The target is a phage XkdN-like protein from Clostridium, or possibly one domain of it. Its binding site is largely helical, with a hydrophobic patch bordered by charged and polar side chains and by the C-terminal stretch of the chain.

Target sequence: MGRLYDIAGRLDNSKPEVKIDEEHIFKINTSKAVGLKIDDIHKDDKLGDFEKIDTVIKVALGPEAFDYIESLDLTIPNYTTIINTIMAALGDTSLEEVEEAAKDQNKKK

Starting minibinder sequence: MTKRERLRLIFSLFNIQRSFFKRNPDQRRAVLLQYGGTDDVDDISEAADDYADFLKAFFSKHLGVYLDDND

Predicted structure:
């Protein structure tokens, strides 16, 4: 009897995703081109602080994700969660580990 | 993307967040409450730097990569 090792679901992790809600799941673009754009965003003194966050979401999650997220009229902590999710994806770790590390740093004060 | 390139991008994102929190203390306070901090943080600029430095070290250790001046 041959055993089937179905790893298709495990191999589908080649491009990470963020689930905003049950109907909106977007791919996180971790390409080098996105990295160069994010470096430019950070250095662009003509962008306001909120514009920088908006632009990061546009380049990392795409314009469809950005339009949807804007329609939700989210709070600043919600936007921070989205940015931390992008970092977790880039760091090949979970959002929970990033958030726990942030809490641990806050407690060390 | 290599692990070095990913870490560099993570650092760029932290620099954006750090600049945001230094210039927007009310928004920094809202985020601190989300992560179990108190709303009584008087040195927002230092707190923002501490978060960035700690989390940069966290991701460096997690990825097993440490950036130098040429990365």
């Amino acid at each position: 009897m041959g055993r089937l090792y179905d790893i298709a679901g495990r191999l589908d992790n080649s491009k990470p995703e963020v689930k905003i809600d049950e109907e909106h799941i977007f791919k996180i673009n971790t390409s080098k081109a996105v990295g160069l754009k994010i470096d430019d965003i950070h250095k662009d003194d003509k962008l306001g602080d909120f514009e920088k966050i908006d632009t990061v979401i546009k380049v990392a999650l795409g314009p469809e994700a950005f339009d949807y997220i804007e329609s939700l009229d989210l709070t600043i902590p919600n936007y921070t969660t989205i940015i931390n999710t992008i970092m977790a994806a880039l760091g090949d770790t979970s959002l929970e580990e990033v958030e726990e590390a942030a809490k641990d740093q806050n407690k060390k004060k | 993307m290599t692990k070095r390139e990913r870490l560099r991008l993570i650092f760029s994102l932290f620099n954006i967040q750090r600049s945001f929190f230094k210039r927007n203390p009310d928004q920094r306070r809202a985020v601190l409450l989300q992560y179990g901090g108190t709303d009584d943080v008087d040195d927002i600029s230092e707190a923002a730097d501490d978060y960035a430095d700690f989390l940069k070290a966290f991701f460096s250790k997690h990825l097993g990569v440490y950036l130098d001046d040429n990365d």

The binder's first helix lays Leu9, Ile10, Leu13 and Phe14 across a patch that includes target Ile38, Met87 and Leu90. Its second helix passes target Pro77 and Thr80, and its third follows the target from Met87 toward the C-terminus. All structures and effects on binding described here are computed rather than measured. Each variant is made from, and compared with, the running best, initially the starting design, and mutations are always in the binder.

Tryptophan in place of Tyr51 is predicted to be neutral. In the third helix, the tyrosine only grazes target Ala102 and Gln105, whereas the larger indole rests against Ala102. The closer contact brings no evident advantage, and the tyrosine stays.

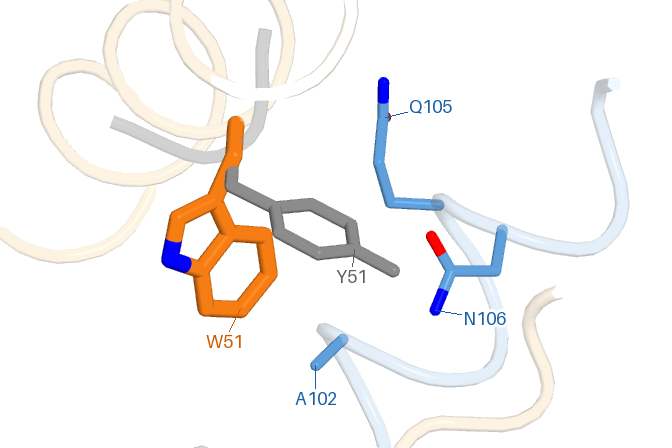
Tryptophan in place of Tyr51 near target Ala102 and Gln105, with the old side chain gray, the new one orange and target residues blue. Here and below, any dashes link polar atoms that lie close in one sampled model; the description keeps to bonds found in a majority of the models.

A variant with valine in place of Leu9 and glycine in place of Gln27 is predicted to bind more tightly. The shorter valine still reaches target Gly35, Ile38 and Leu90, while glycine in the second helix nearly gives up target Ile76. Elsewhere, binder Ser12 and Ile16 gain contacts with target His42 and Lys52, respectively, though binder Asn24 loses its hydrogen bond to target Asp49. The first helix may settle differently, but neither mutation can be credited alone. Both are carried forward.

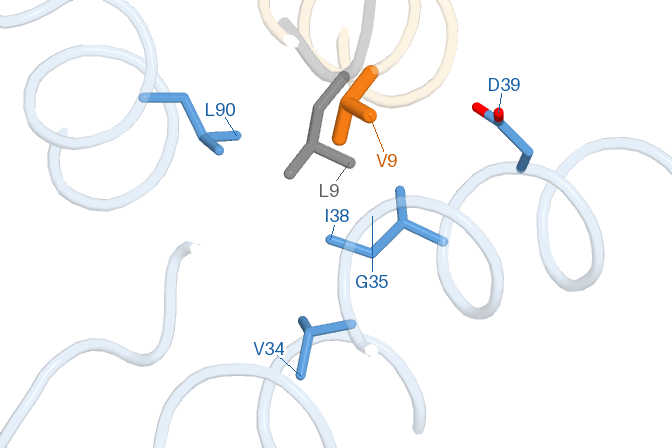
Valine in place of Leu9, beside target Gly35, Ile38 and Leu90.

With leucine in place of Tyr35, predicted binding is essentially unchanged. This second-helix tyrosine hydrogen-bonds to target Asn84 and the Asn106 backbone and lies against Glu99 and Ala102; leucine retains only Ala102. A hydrogen bond gained between binder Gln34 and target Thr81 may offset the losses. The mutation is not kept.

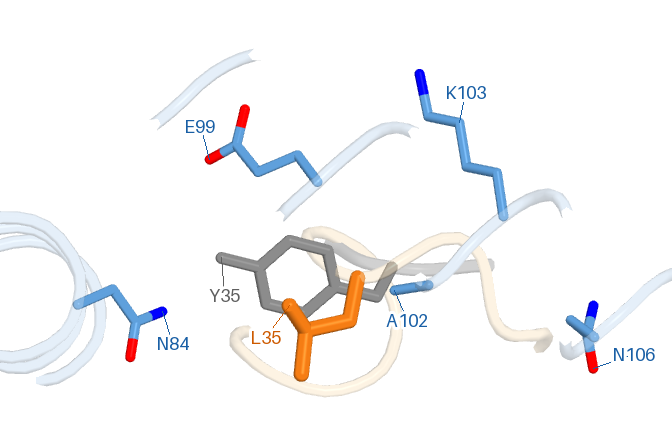
Leucine in place of Tyr35, with target Asn84, Glu99, Ala102 and Asn106.

Leucine in place of Val31, together with tryptophan in place of Phe59, is predicted to destabilize the complex. Position 31 loses its hold on target Pro77 and Thr80. The tryptophan keeps the phenylalanine's neighbors, including target Met87 and Val98, and adds Thr93, but hydrogen bonds disappear from binder Tyr51 to target Asn84 and from binder His62 to the target Asp92 backbone. Extra bulk at either position may displace nearby residues, and the running best stands.

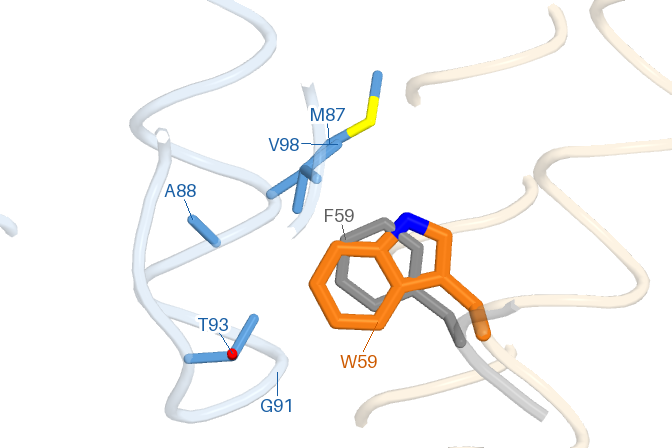
Tryptophan in place of Phe59, among target Met87, Ala88, Gly91, Thr93 and Val98.

The variant with tryptophan in place of Ile10 and serine in place of Leu63 is predicted to bind far more weakly. The isoleucine sits against target Met87 and Leu90, and the leucine covers target Gly91. The mutated binder cannot be placed reliably on the target, so its contacts are unknown. Crowding at position 10 and lost hydrophobic cover at 63 are both plausible causes; neither mutation is retained.

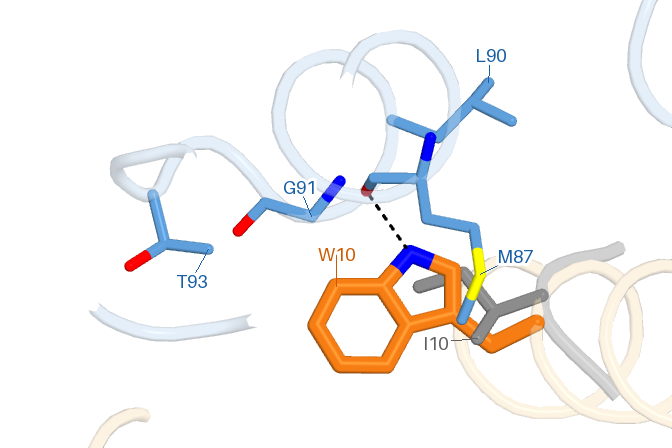
Tryptophan in place of Ile10, with target Met87, Leu90 and Gly91.

Isoleucine in place of Phe14 is predicted to boost binding greatly. Both side chains touch target Met87, so the direct contact does not explain the gain. Farther along, binder Ser19 and Asn24 form hydrogen bonds to target Asp49 and binder Asp26 meets target Ile76, while binder Gln17 loses its bond to target Asn84. A compact aliphatic group may let the first helix seat better than an aromatic ring does. This variant becomes the running best.

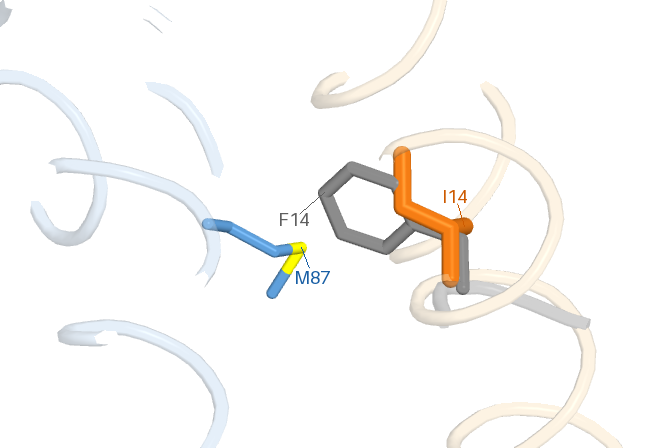
Isoleucine in place of Phe14, next to target Met87.

Combining alanine in place of Val9 with arginine in place of Phe54 is predicted to make little difference. Alanine keeps target Gly35 but no longer reaches Ile38, which binder Ser12 now touches. In the third helix, arginine preserves the ring's contacts with target Ala102, Lys103 and Asp104 and adds a hydrogen bond to the Ala102 backbone. The pair appears tolerated but is not adopted.

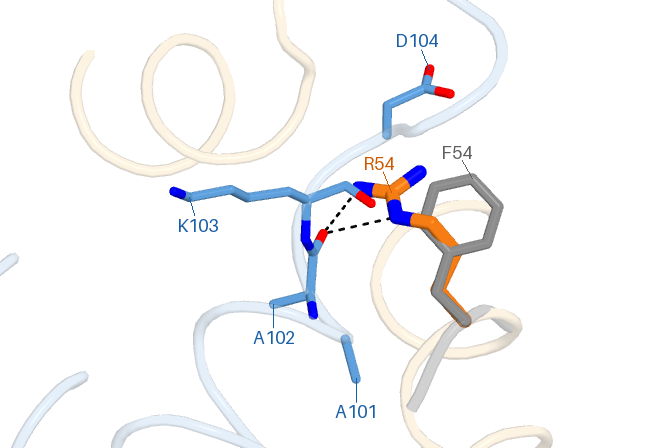
Arginine in place of Phe54, alongside target Ala101 through Asp104.

Lysine in place of Leu33, again with arginine in place of Phe54, is predicted to be neutral. The second-helix leucine leans on target Pro77, whereas the charged lysine finds no lasting partner. The arginine hydrogen-bonds to the backbone of target Ala102 and Lys103. Gains and losses may balance, or may all be small, and the running best is unchanged.

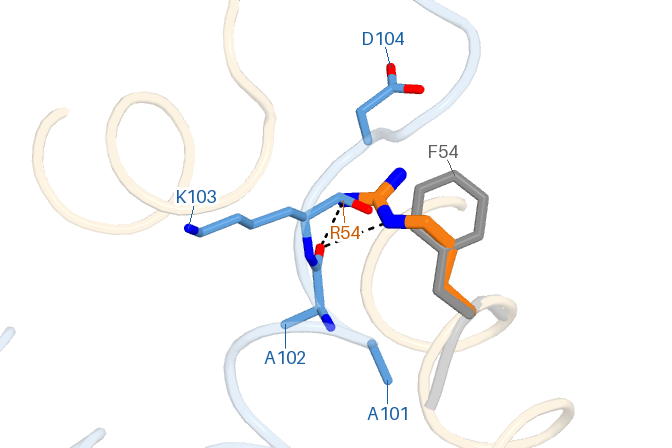
Arginine in place of Phe54, near target Ala102, Lys103 and Asp104.

Tryptophan in place of Leu13 and serine in place of Asn15 are together predicted to diminish binding. The leucine fits among target Ile38, Val56 and Met87. Tryptophan leaves Ile38, reaches target Ile53, Ile83 and Ile86, and hydrogen-bonds to the Ile83 backbone, while serine keeps the asparagine's contact with target His42. Binder Asn24, however, loses its bond to target Asp49. The large ring may gain neighbors at the expense of overall fit, although its effect is not isolated. Both mutations are dropped.

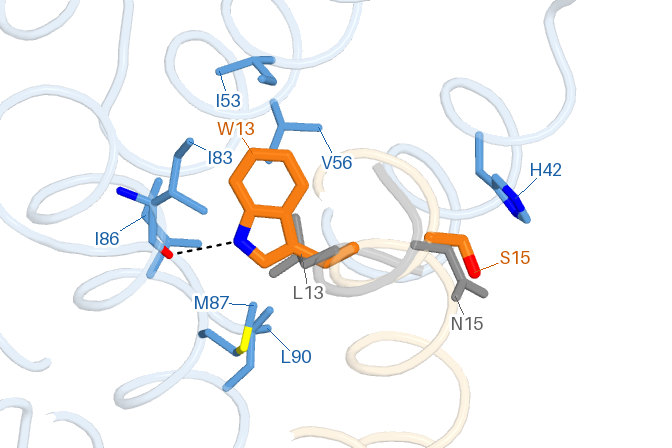
Tryptophan in place of Leu13 and serine in place of Asn15, with target His42, Val56, Ile83 and Met87.

For tyrosine in place of Phe58, the prediction is no appreciable change in binding. The new side chain hydrogen-bonds to target Thr93 and stays against Ala101, but loses the phenylalanine's contacts with Glu97 and Val98. This looks like an even exchange of packing for a polar bond, and phenylalanine remains.

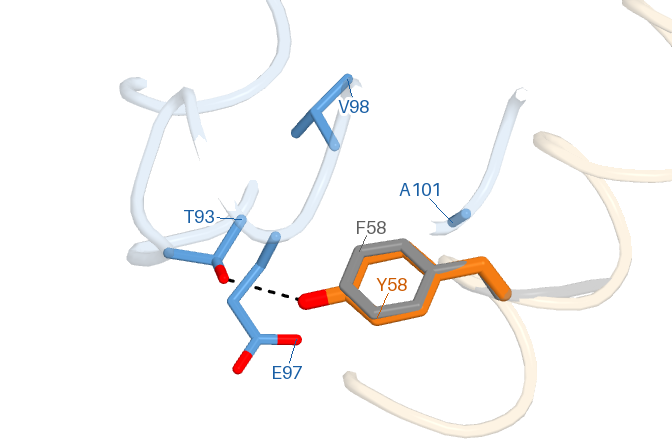
Tyrosine in place of Phe58, among target Thr93, Glu97, Val98 and Ala101.

A variant carrying tyrosine in place of Met1 and leucine in place of Gln34 is predicted to bind more weakly. At the binder's N-terminus, tyrosine keeps target Lys32, adds Ser31 and bonds to the Thr30 backbone. Leucine still touches target Pro77 and Thr80 but cannot reproduce the glutamine's hydrogen bond to Thr81, and binder Leu63 parts from target Gly91. These losses may outweigh the gains at a probably mobile chain end. The variant is set aside.

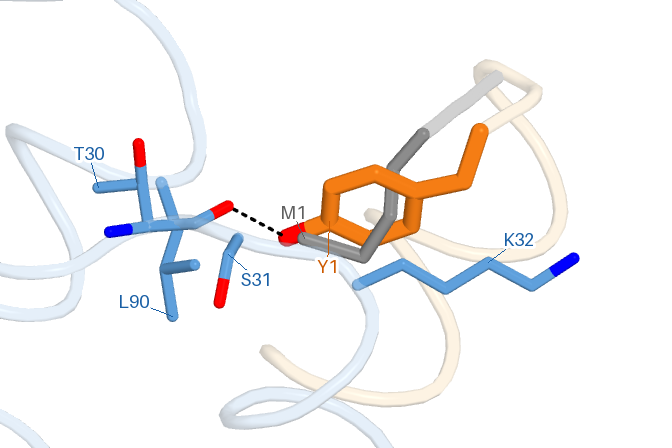
Tyrosine in place of Met1, beside target Thr30, Ser31 and Lys32.

On its own, arginine in place of Phe54 is predicted to be neutral. It stays against target Lys103 and Asp104 and trades the ring's packing on Ala102 for a backbone hydrogen bond. This polar edge of the site seems to accept either side chain, in agreement with the earlier paired variants. Phenylalanine is kept.

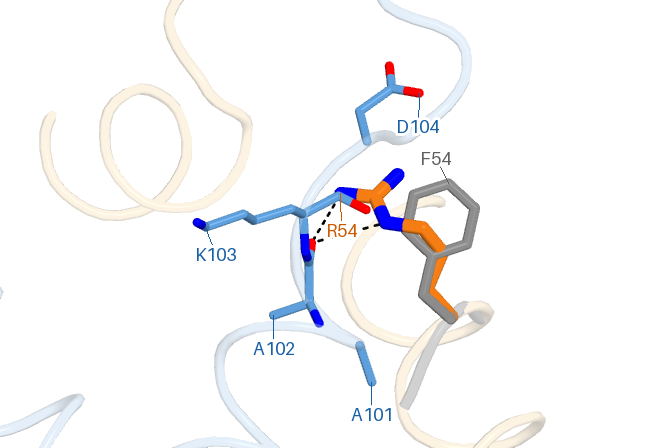
Arginine in place of Phe54, with target Ala101, Ala102, Lys103 and Asp104.

Glycine in place of Leu13, with phenylalanine in place of His62, is predicted to be strongly deleterious. Lacking a side chain, position 13 loses target Val56 and scarcely reaches Ile38 and Met87. Phenylalanine lies against target Asp92 and Thr93 but cannot make the histidine's hydrogen bonds to the Gly91 and Asp92 backbone. An unfilled hydrophobic patch, a more flexible helix and the missing bonds could all contribute. Neither mutation goes forward.

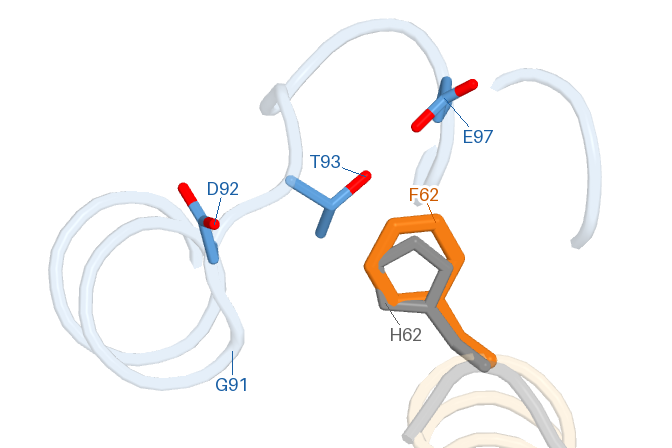
Phenylalanine in place of His62, at target Gly91, Asp92 and Thr93.

Phenylalanine in place of Ile10 and histidine in place of Phe54 are predicted to destabilize the complex severely. The new ring at position 10 keeps target Met87 and Leu90 and extends to Gly91; histidine bonds to the target Ala102 backbone but leaves Lys103. Binder Glu5 loses its salt bridge to target Lys32, and binder Leu55 loses target Met87. Both variants with an aromatic residue at position 10 fare poorly, which suggests limited room there, though each carries a second mutation. The running best stands.

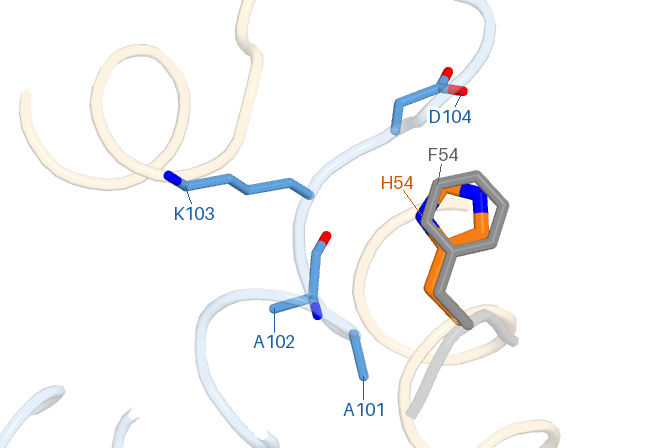
Histidine in place of Phe54, near target Ala102, Lys103 and Asp104.

The pairing of leucine in place of Tyr35 with asparagine in place of Gly36 is predicted to be beneficial. Leucine exchanges the tyrosine's contacts with target Thr80, Asn84 and Ala102 for one with Glu99. Where glycine had no stable partner, asparagine lies against target Lys103 and hydrogen-bonds to its backbone. That bond is a plausible source of the gain, since the leucine alone is predicted to be neutral, but that comparison uses an earlier background. Both mutations join the running best.

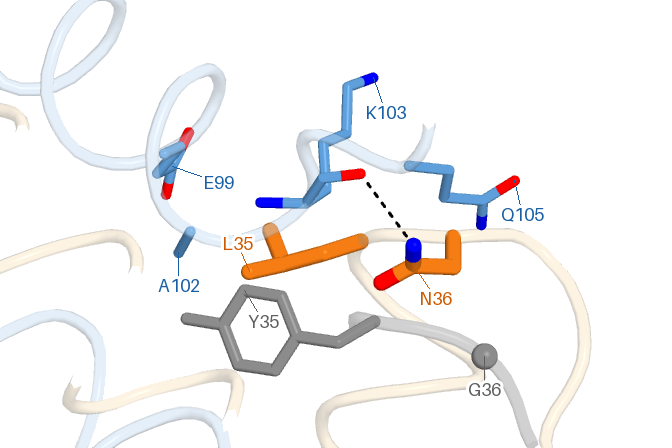
Leucine in place of Tyr35 and asparagine in place of Gly36 near target Glu99, Ala102 and Lys103, with the old binder laid onto the new pose.

Lysine in place of Arg8 and aspartate in place of Ser19 leave predicted binding about the same. Both positions are peripheral on the first helix. Lysine loses the arginine's faint contact with target Asp39, and position 19 brushes target His42 instead of Asp49. Such marginal contacts probably contribute little, and the mutations are not kept.

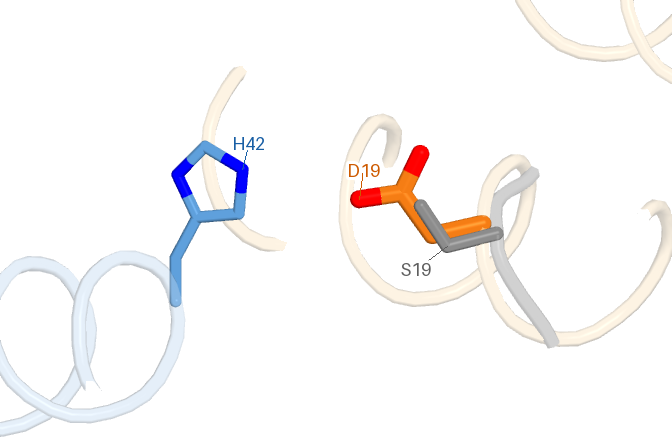
Aspartate in place of Ser19, near target His42.

Phenylalanine in place of Asn36, combined with arginine in place of Phe54, is predicted to diminish binding. The ring at position 36 loses the hydrogen bond to the target Lys103 backbone and only skims that segment, and binder Leu35 leaves target Glu99. Arginine gives up target Lys107 but bonds to the Ala102 and Lys103 backbone. Its predicted neutrality in an earlier background points to removal of the asparagine as the likelier cause, without proving it. The variant is not adopted.

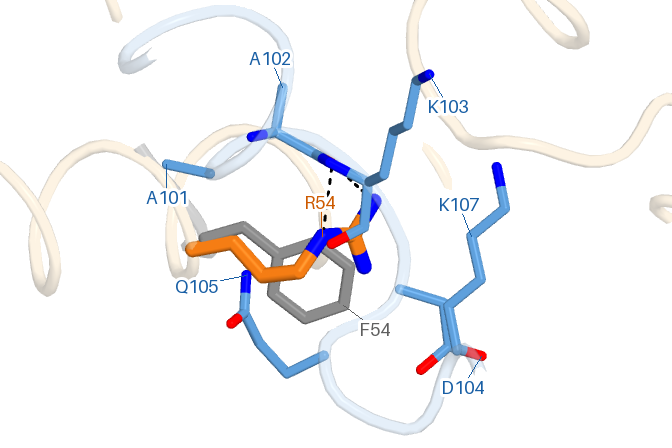
Arginine in place of Phe54, with target Ala102, Lys103, Asp104 and Lys107.

The best design overall carries valine in place of Leu9, isoleucine in place of Phe14, glycine in place of Gln27, leucine in place of Tyr35 and asparagine in place of Gly36. It is predicted to bind far more tightly than the starting design, with a confidently modelled interface.

Final sequence: MTKRERLRVIFSLINIQRSFFKRNPDGRRAVLLQLNGTDDVDDISEAADDYADFLKAFFSKHLGVYLDDND

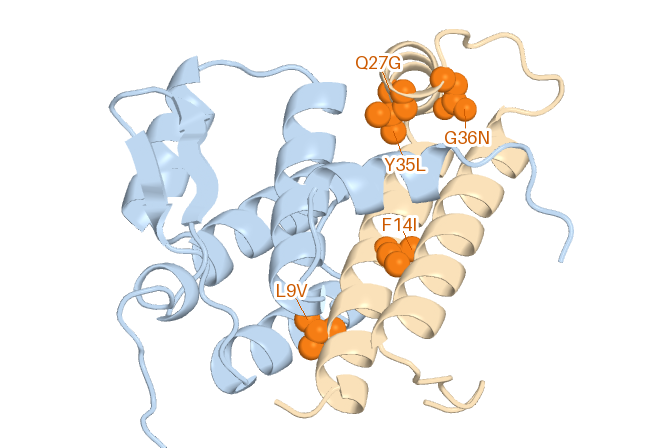
The whole final complex, with the target pale blue, the binder pale orange and side chains that differ from the start as orange spheres.

Against this target, the predictions favor aliphatic side chains of moderate size at binder positions 9, 10, 13 and 14, covering target Ile38, Val56, Met87 and Leu90. Isoleucine at 14 has the clearest individual support. Binder Leu55, Phe58 and Phe59 extend the hydrophobic surface around target Val98, and binder Phe20 meets target Phe50 and Ile53. Around this core, the favored design has polar groups that bond to the target backbone, with binder Asn36 at Lys103 and binder His62 at Gly91 and Asp92. It also keeps salt bridges, never varied directly, from binder Glu5 to target Lys32 and from binder Arg23 to target Asp49.

Binder positions 51, 54 and 58 accept some substitution without predicted gain. The predictions disfavor variants with aromatic residues at 10, tryptophan or glycine at 13, added bulk at 31 and 59, or hydrophobic replacements for the hydrogen-bonding residues at 34, 36 and 62, although each of these cautions rests on paired mutations.